Researcher: This site on uridine kinase from Heterotrichida mixes exposed hydrophobic side chains with charged groups and the backbone of a short strand. A binder has to cover the greasy parts without stranding the polar ones. We start from a 72-residue minibinder.

Target: MNRPFLIGVTGGSASGKTSLSTAIHDSLGTIDSSMISVDSFYKDLTEDELQHVSDYNFDHPNAFSFTELLSALQKLQNNEVVEIPVYDYVRYKRTGETISVKPTKIIIVEGIMALYDKEVRDMFNLKIFVYTDDDERLARRILRDTQIRGRDIVSIISWYRRFVKPAFDEFISPVMKYADLIIPRGVENKVALDLLVNNLRNKV

Starting design: MPYLSEETLRDLIRMYEEKGLIYVRDPDGDGALYSSDPEENLYAFLRRIFGMSEEDARATLRRIVRYVEENR

Modeller: All the structures and binding effects we discuss are computed rather than measured. The binder's first two helices meet a target helix around Leu195, while a long binder loop runs alongside the strand bearing Leu181 and Ile182. Residues numbered up to 72 here are the binder's, and higher numbers are the target's. Each variant is compared with the working design, the best so far.

Researcher: Take D11N/F50Y. Asp11, in the first helix, rests on Val191 and Leu195 near Asp194. Phe50, in the second, lies against Leu195.

Modeller: This variant is predicted to bind better and becomes the working design. Asn11 keeps the packing without placing a negative charge beside Asp194. Tyr50 hydrogen-bonds to Asn198 and the Leu195 backbone, and leans on Asn199. Less repulsion and new polar contacts could both help.

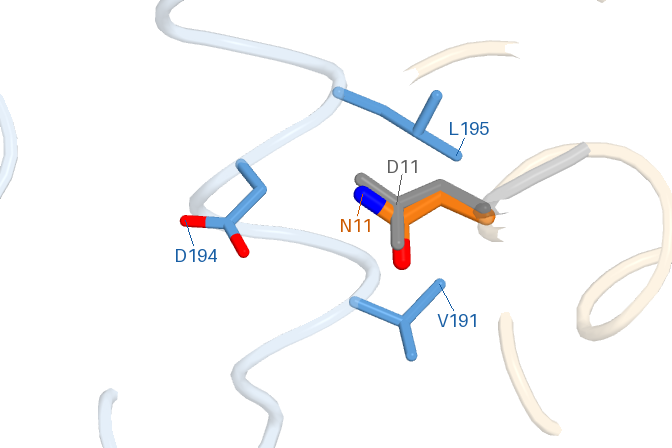
D11N beside target Val191, Asp194 and Leu195, with the old side chain gray, the new one orange and target residues blue. Only one of the repeated predictions is pictured each time, with dashes for its possible hydrogen bonds; only those that persist from model to model count as bonds in the text.

Researcher: What about P27Y? Pro27, in the long loop, has no lasting contact with the target.

Modeller: Predicted binding is better, so Tyr27 stays. It forms a hydrogen bond to Asp180, probably because tyrosine offers reach and a donor group that proline lacks.

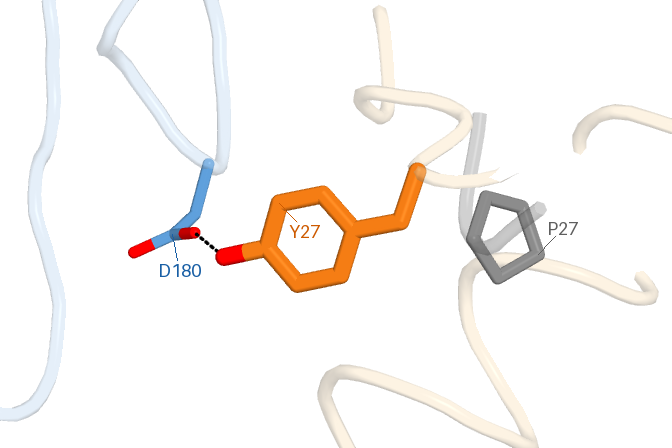
P27Y with target Asp180.

Researcher: And E7R/G29A/R62E? Glu7, in the first helix, sits near the like-charged Asp194. Loop residue Gly29 and third-helix Arg62 make no steady contacts.

Modeller: Predicted binding is about the same, and the working design stands. Arg7 forms a salt bridge with Asp194, while Ala29 and Glu62 stay off the target. The bridge may be worth little, or the other substitutions may offset it.

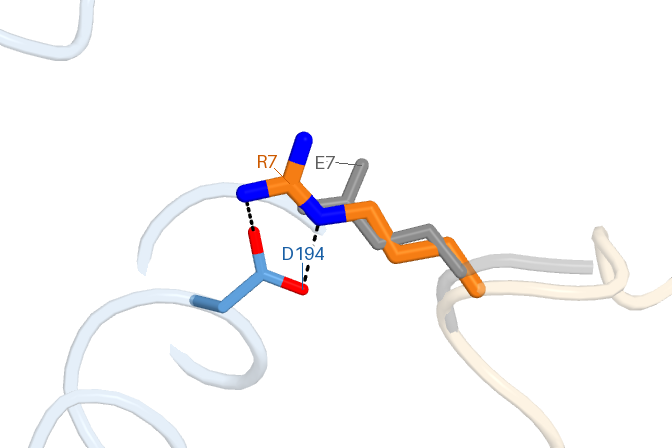
E7R with target Asp194.

Researcher: Consider Y27E/R48N/Y50F. Tyr27 hydrogen-bonds to Asp180, and Arg48 in the second helix forms a salt bridge with it. Tyr50 engages Leu195, Asn198 and Asn199.

Modeller: It is predicted to bind far worse, with no reliable placement on the target. Glu27 would bring a negative charge toward Asp180 just as Arg48's positive charge goes, and Phe50 lacks the hydroxyl. The loss cannot be assigned to any one of them.

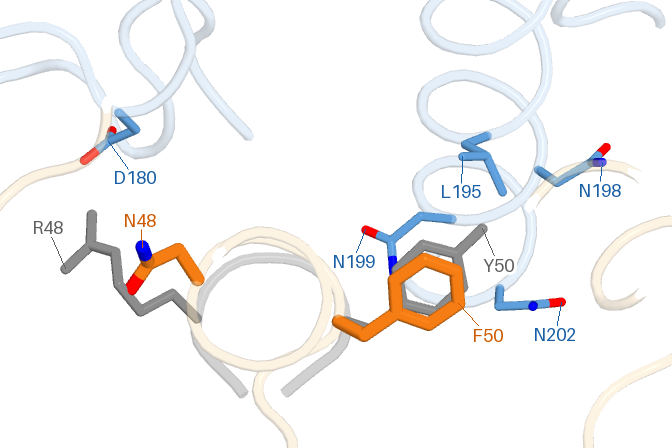
Y50F and R48N with target Asp180, Leu195, Asn198, Asn199 and Asn202.

Researcher: How does L12E/Y23F/V24A fare? Leu12, in the first helix, touches Leu195. In the loop, Tyr23 pairs backbones with Ile182 and covers Ile182 and Pro184, while Val24 meets Leu181.

Modeller: Far worse, by prediction, and the binding geometry is uncertain. Plausibly Glu12 puts charge against a hydrophobic surface and Ala24 leaves Leu181 poorly covered. Phe23's part is unclear.

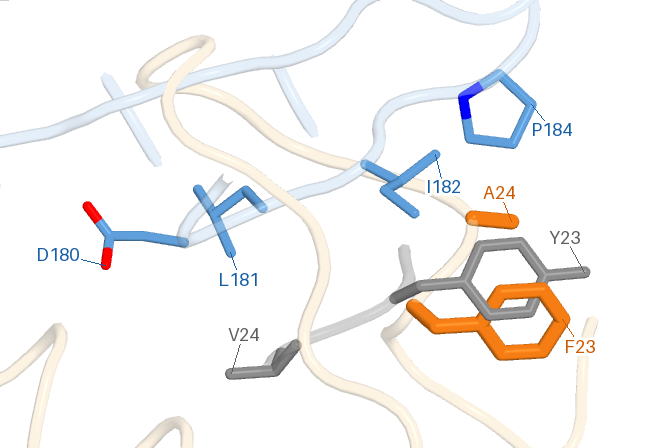
Y23F and V24A laid onto the earlier design's pose, with target Asp180, Leu181, Ile182 and Pro184.

Researcher: What of E6D/R48N? Glu6, in the first helix, has no regular target partner, and Arg48 has its salt bridge to Asp180.

Modeller: The pair is predicted to bind better and is carried forward. Neither Asp6 nor Asn48 holds a steady contact, so the contacts do not explain the gain. The salt bridge appears dispensable, at least with Tyr27 present.

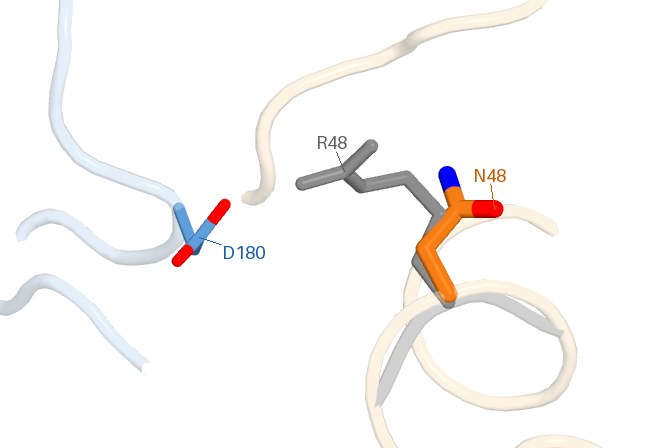
R48N with target Asp180.

Researcher: And A32E? Ala32, in the loop, began against Lys177 but has no stable contact in the working design.

Modeller: Predicted binding is essentially unchanged, so Ala32 remains. Glu32 finds no partner either, which probably explains why the charge matters so little.

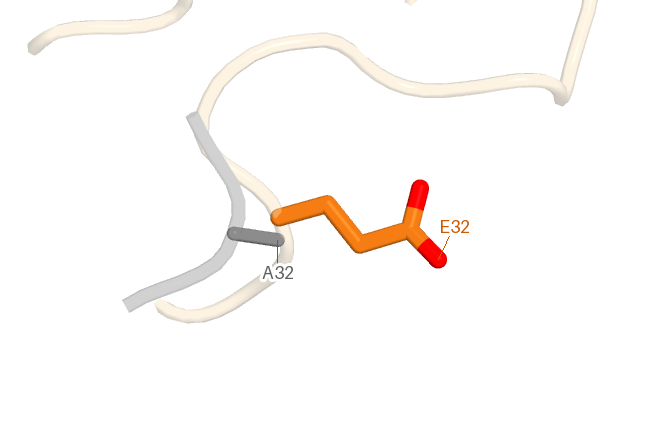
A32E, with no target residue close enough to be drawn.

Researcher: Take L21Y/V24Y/Y50H. Loop residue Leu21 lies on Val191, its backbone hydrogen-bonded to Asn189. Val24 touches Leu181, and Tyr50 bonds to Leu195 and Asn198.

Modeller: This one is predicted to bind far worse, and no dependable complex emerges. The new tyrosines may crowd spaces suited to aliphatic side chains, and histidine may fall short of Tyr50's partners.

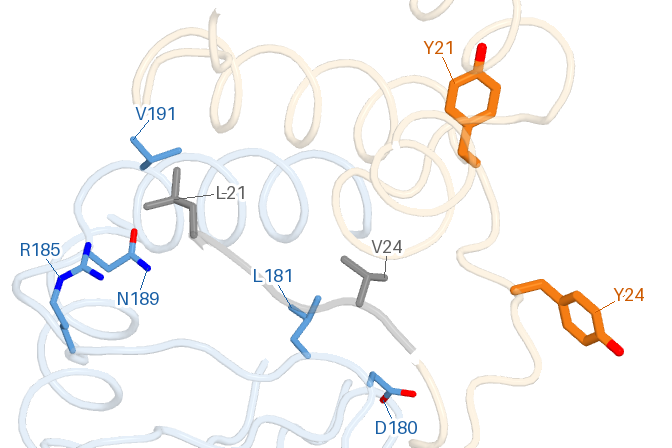
V24Y and L21Y laid onto the earlier design's pose, with target Asp180, Leu181, Arg185, Asn189 and Val191.

Researcher: What happens with L33I/Y50F? Leu33, in the loop, rests on Lys177, and Tyr50 has those same hydrogen bonds.

Modeller: The prediction is for worse binding. Phe50 still touches Asn199 but loses the bonds to Leu195 and Asn198. Ile33 leaves Lys177, and the binder's Arg25 loses its hydrogen bond to that residue's backbone. Either the missing hydroxyl or a shifted loop could be responsible.

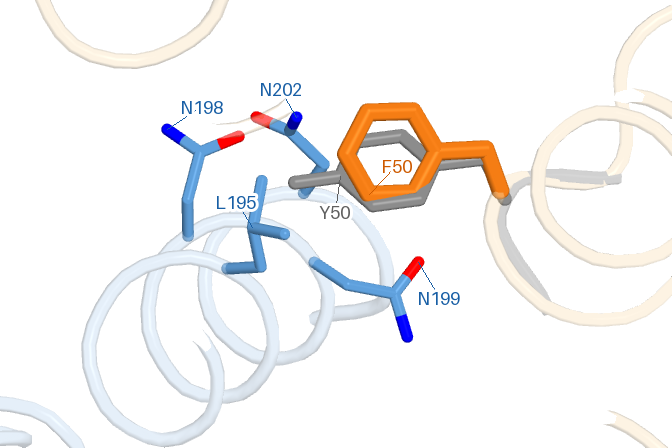
Y50F with target Leu195, Asn198, Asn199 and Asn202.

Researcher: And V24I/Y27F? Val24 sits against Leu181, and Tyr27 bonds to Asp180.

Modeller: It is predicted to bind far worse, with no trustworthy pose. Phe27 has no hydroxyl to offer Asp180, and isoleucine's extra carbon may unsettle the loop beside the strand. Their effects cannot be separated.

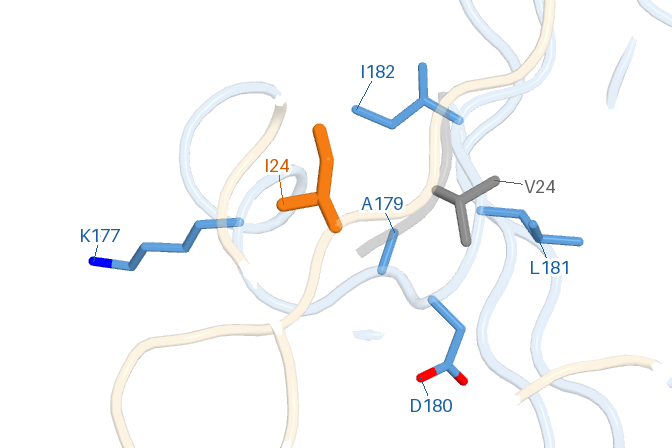
V24I laid onto the earlier design's pose, with target Lys177, Ala179, Asp180, Leu181 and Ile182.

Researcher: Consider Y27K/L33D, which replaces the Tyr27 bonded to Asp180 and the Leu33 resting on Lys177.

Modeller: Binding is predicted to be worse. Although each new charge is opposite to that of the old partner, neither Lys27 nor Asp33 keeps a steady contact. Arg25 gains packing on Ala179, apparently too little to compensate. Exposed charges may be just as well satisfied by water.

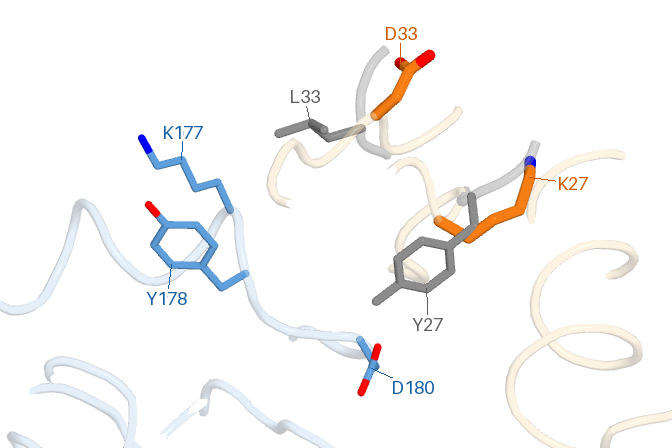
Y27K and L33D with target Lys177, Tyr178 and Asp180.

Researcher: How about I22R/Y27H/Y34I, all in the loop? Ile22 touches Ala192 and Tyr27 bonds to Asp180. Tyr34 lies on Ile182 and hydrogen-bonds to the backbones of Met176 and Ala179.

Modeller: This variant is predicted to bind far worse and cannot be placed with confidence. Arg22 would bring charge to a nonpolar contact, His27 has less reach, and Ile34 has no side-chain donor. Any of these might matter.

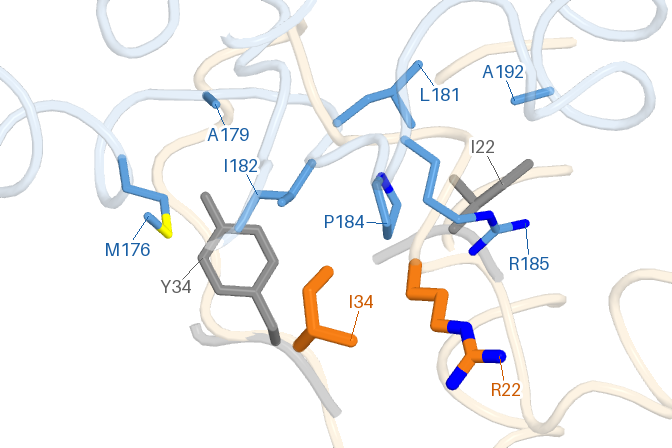
Y34I and I22R laid onto the earlier design's pose, with target Met176, Ala179, Leu181, Ile182, Pro184, Arg185 and Ala192.

Researcher: What about L12M/I49L? Leu12 meets Leu195. Ile49, in the second helix, meets Leu181, and its backbone bonds to Lys203.

Modeller: Predicted binding is far worse. Leu49 keeps both contacts, but Met12 only grazes Leu195, and Tyr50 loses its bond to the Leu195 backbone. The fit around Leu195 seems to depend on shape as well as hydrophobicity, though either substitution could have disturbed it.

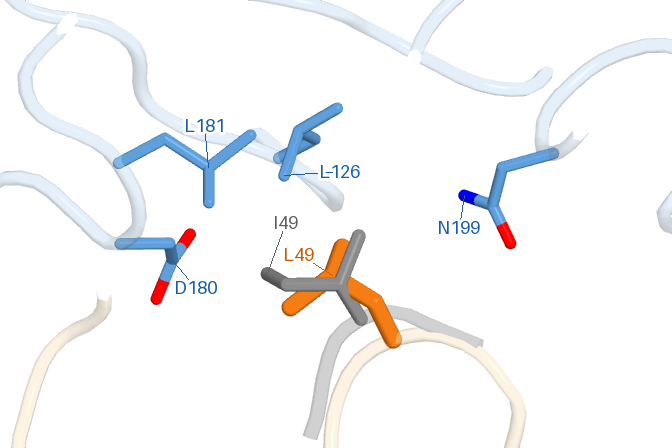
I49L with target Leu126, Asp180, Leu181 and Asn199.

Researcher: And N11S/Y50F? Asn11 covers Val191 and Leu195, while Tyr50 bonds to Leu195 and Asn198 and touches Asn199.

Modeller: The variant is predicted to bind far worse. The smaller Ser11 keeps Leu195 but loses Val191, and Phe50 retains only its packing on Asn199. The repeated losses with Y50F suggest the hydroxyl matters, although it is never removed alone.

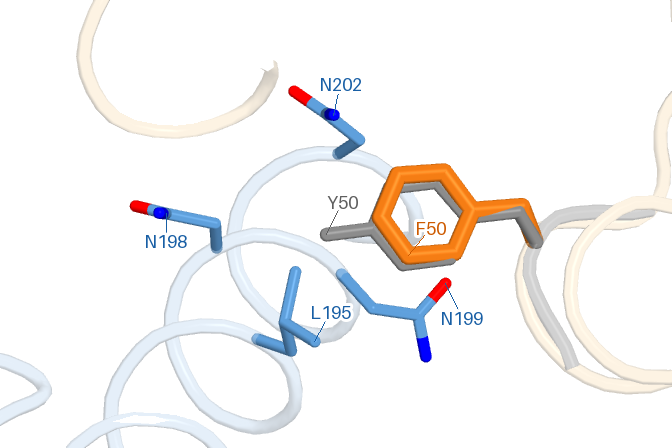
Y50F with target Leu195, Asn198, Asn199 and Asn202.

Researcher: Take E7R/S35P/R62E. Glu7 is near Asp194, and neither Ser35 in the loop nor Arg62 has a steady contact.

Modeller: It is predicted to bind better and becomes the working design. Arg7 forms the salt bridge with Asp194, while Pro35 and Glu62 stay off the target. Arg25 gains packing on Ala179, and Tyr34 now touches Lys177 and bonds to its backbone. E7R and R62E gave no predicted gain alongside G29A, so proline may help by stiffening the loop. However, the backgrounds also differ at positions 6 and 48, leaving the credit uncertain.

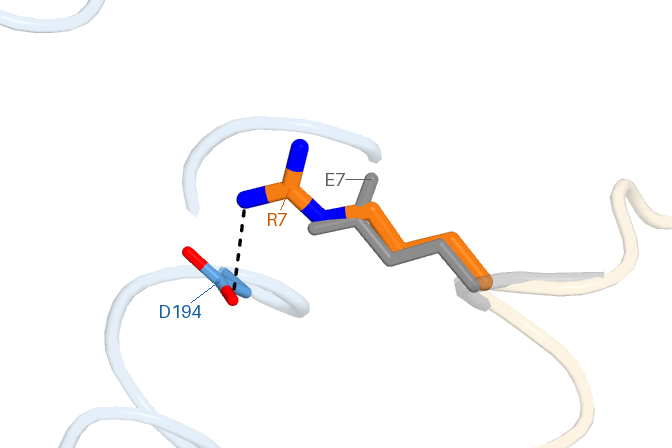
E7R with target Asp194.

Researcher: What does T60V do? Thr60, in the third helix, has no persistent contact with the target.

Modeller: It leaves predicted binding about level and is not kept. Val60 is similar in size and also stays off the target, so the interface probably feels little difference.

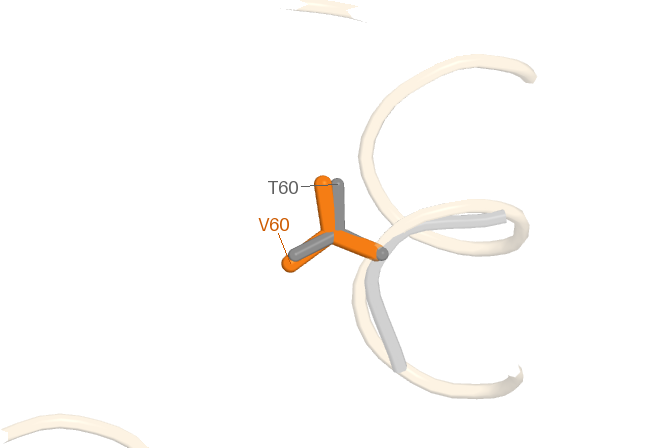
T60V, with no target residue close enough to be drawn.

Researcher: And Y23F/V24I/I49M? Tyr23 pairs backbones with Ile182 and covers Ile182 and Pro184. Val24 and Ile49 touch Leu181, and Ile49's backbone bonds to Asn199 and Lys203.

Modeller: It is predicted to bind far worse, so the working design stands. Met49 adds packing on Leu126 and Asn199, and Ile24 still meets Leu181, but Phe23 loses Pro184. Elsewhere, Asn11 gains a bond to Asp194, and Arg25 gains packing on Lys177 and a bond to the Ala179 backbone. Yet Arg25 loses its backbone pairing and packing with Asp180, and Tyr27 loses its bond there too. Extra bulk near Leu181 may push the loop away from Asp180.

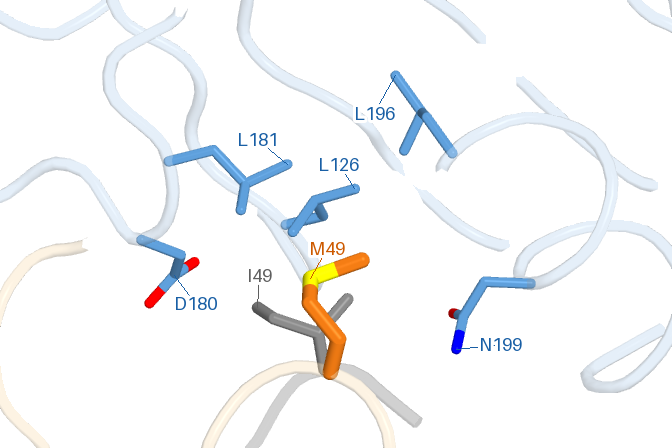
I49M with target Leu126, Asp180, Leu181, Leu196 and Asn199.

Researcher: Which design comes out best overall?

Modeller: The one carrying E6D/E7R/D11N/P27Y/S35P/R48N/F50Y/R62E. It is predicted to bind far better than the start, with a confidently modelled interface.

Final design: MPYLSDRTLRNLIRMYEEKGLIYVRDYDGDGALYPSDPEENLYAFLRNIYGMSEEDARATLERIVRYVEENR

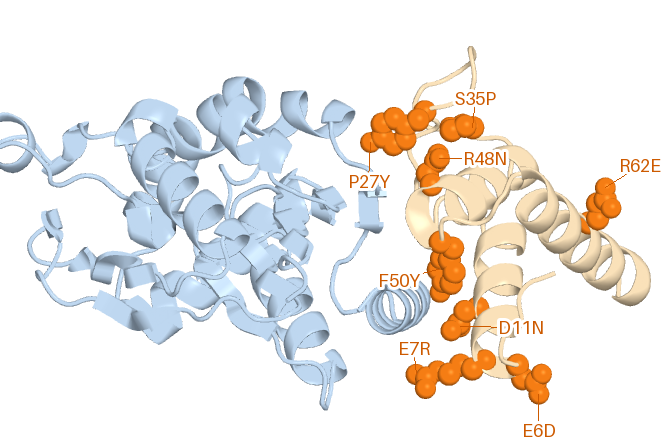
The whole final complex, with the target pale blue, the binder pale orange and side chains that differ from the start as orange spheres.

Researcher: So what does this target want from a binder?

Modeller: The predictions favor closely fitted hydrophobic side chains: Leu12, Met15 and Phe45 on Leu195, Val24, Phe45 and Ile49 on Leu181, and Leu21 and Ile22 on Val191 and Ala192. They favor a loop that pairs the backbones of Tyr23 and Arg25 with Ile182 and Asp180, with Leu33 resting on Lys177.

Around that core they favor tyrosines, which combine reach with hydrogen bonding: Tyr27 for Asp180, Tyr34 for the backbone around Met176, and Tyr50 for Asn198 and the Leu195 backbone. Near Asp194, they lean toward neutral Asn11 and positive Arg7 over acids.

They disfavor variants that strip those hydroxyls, put charge on hydrophobic contacts or reshape the packing around Leu181 and Leu195, even conservatively. Most of that evidence comes from combined substitutions, so individual preferences are inferences. An opposite charge is no guarantee of a useful contact, and added contacts are not expected to pay if the loop loses its hold on Asp180.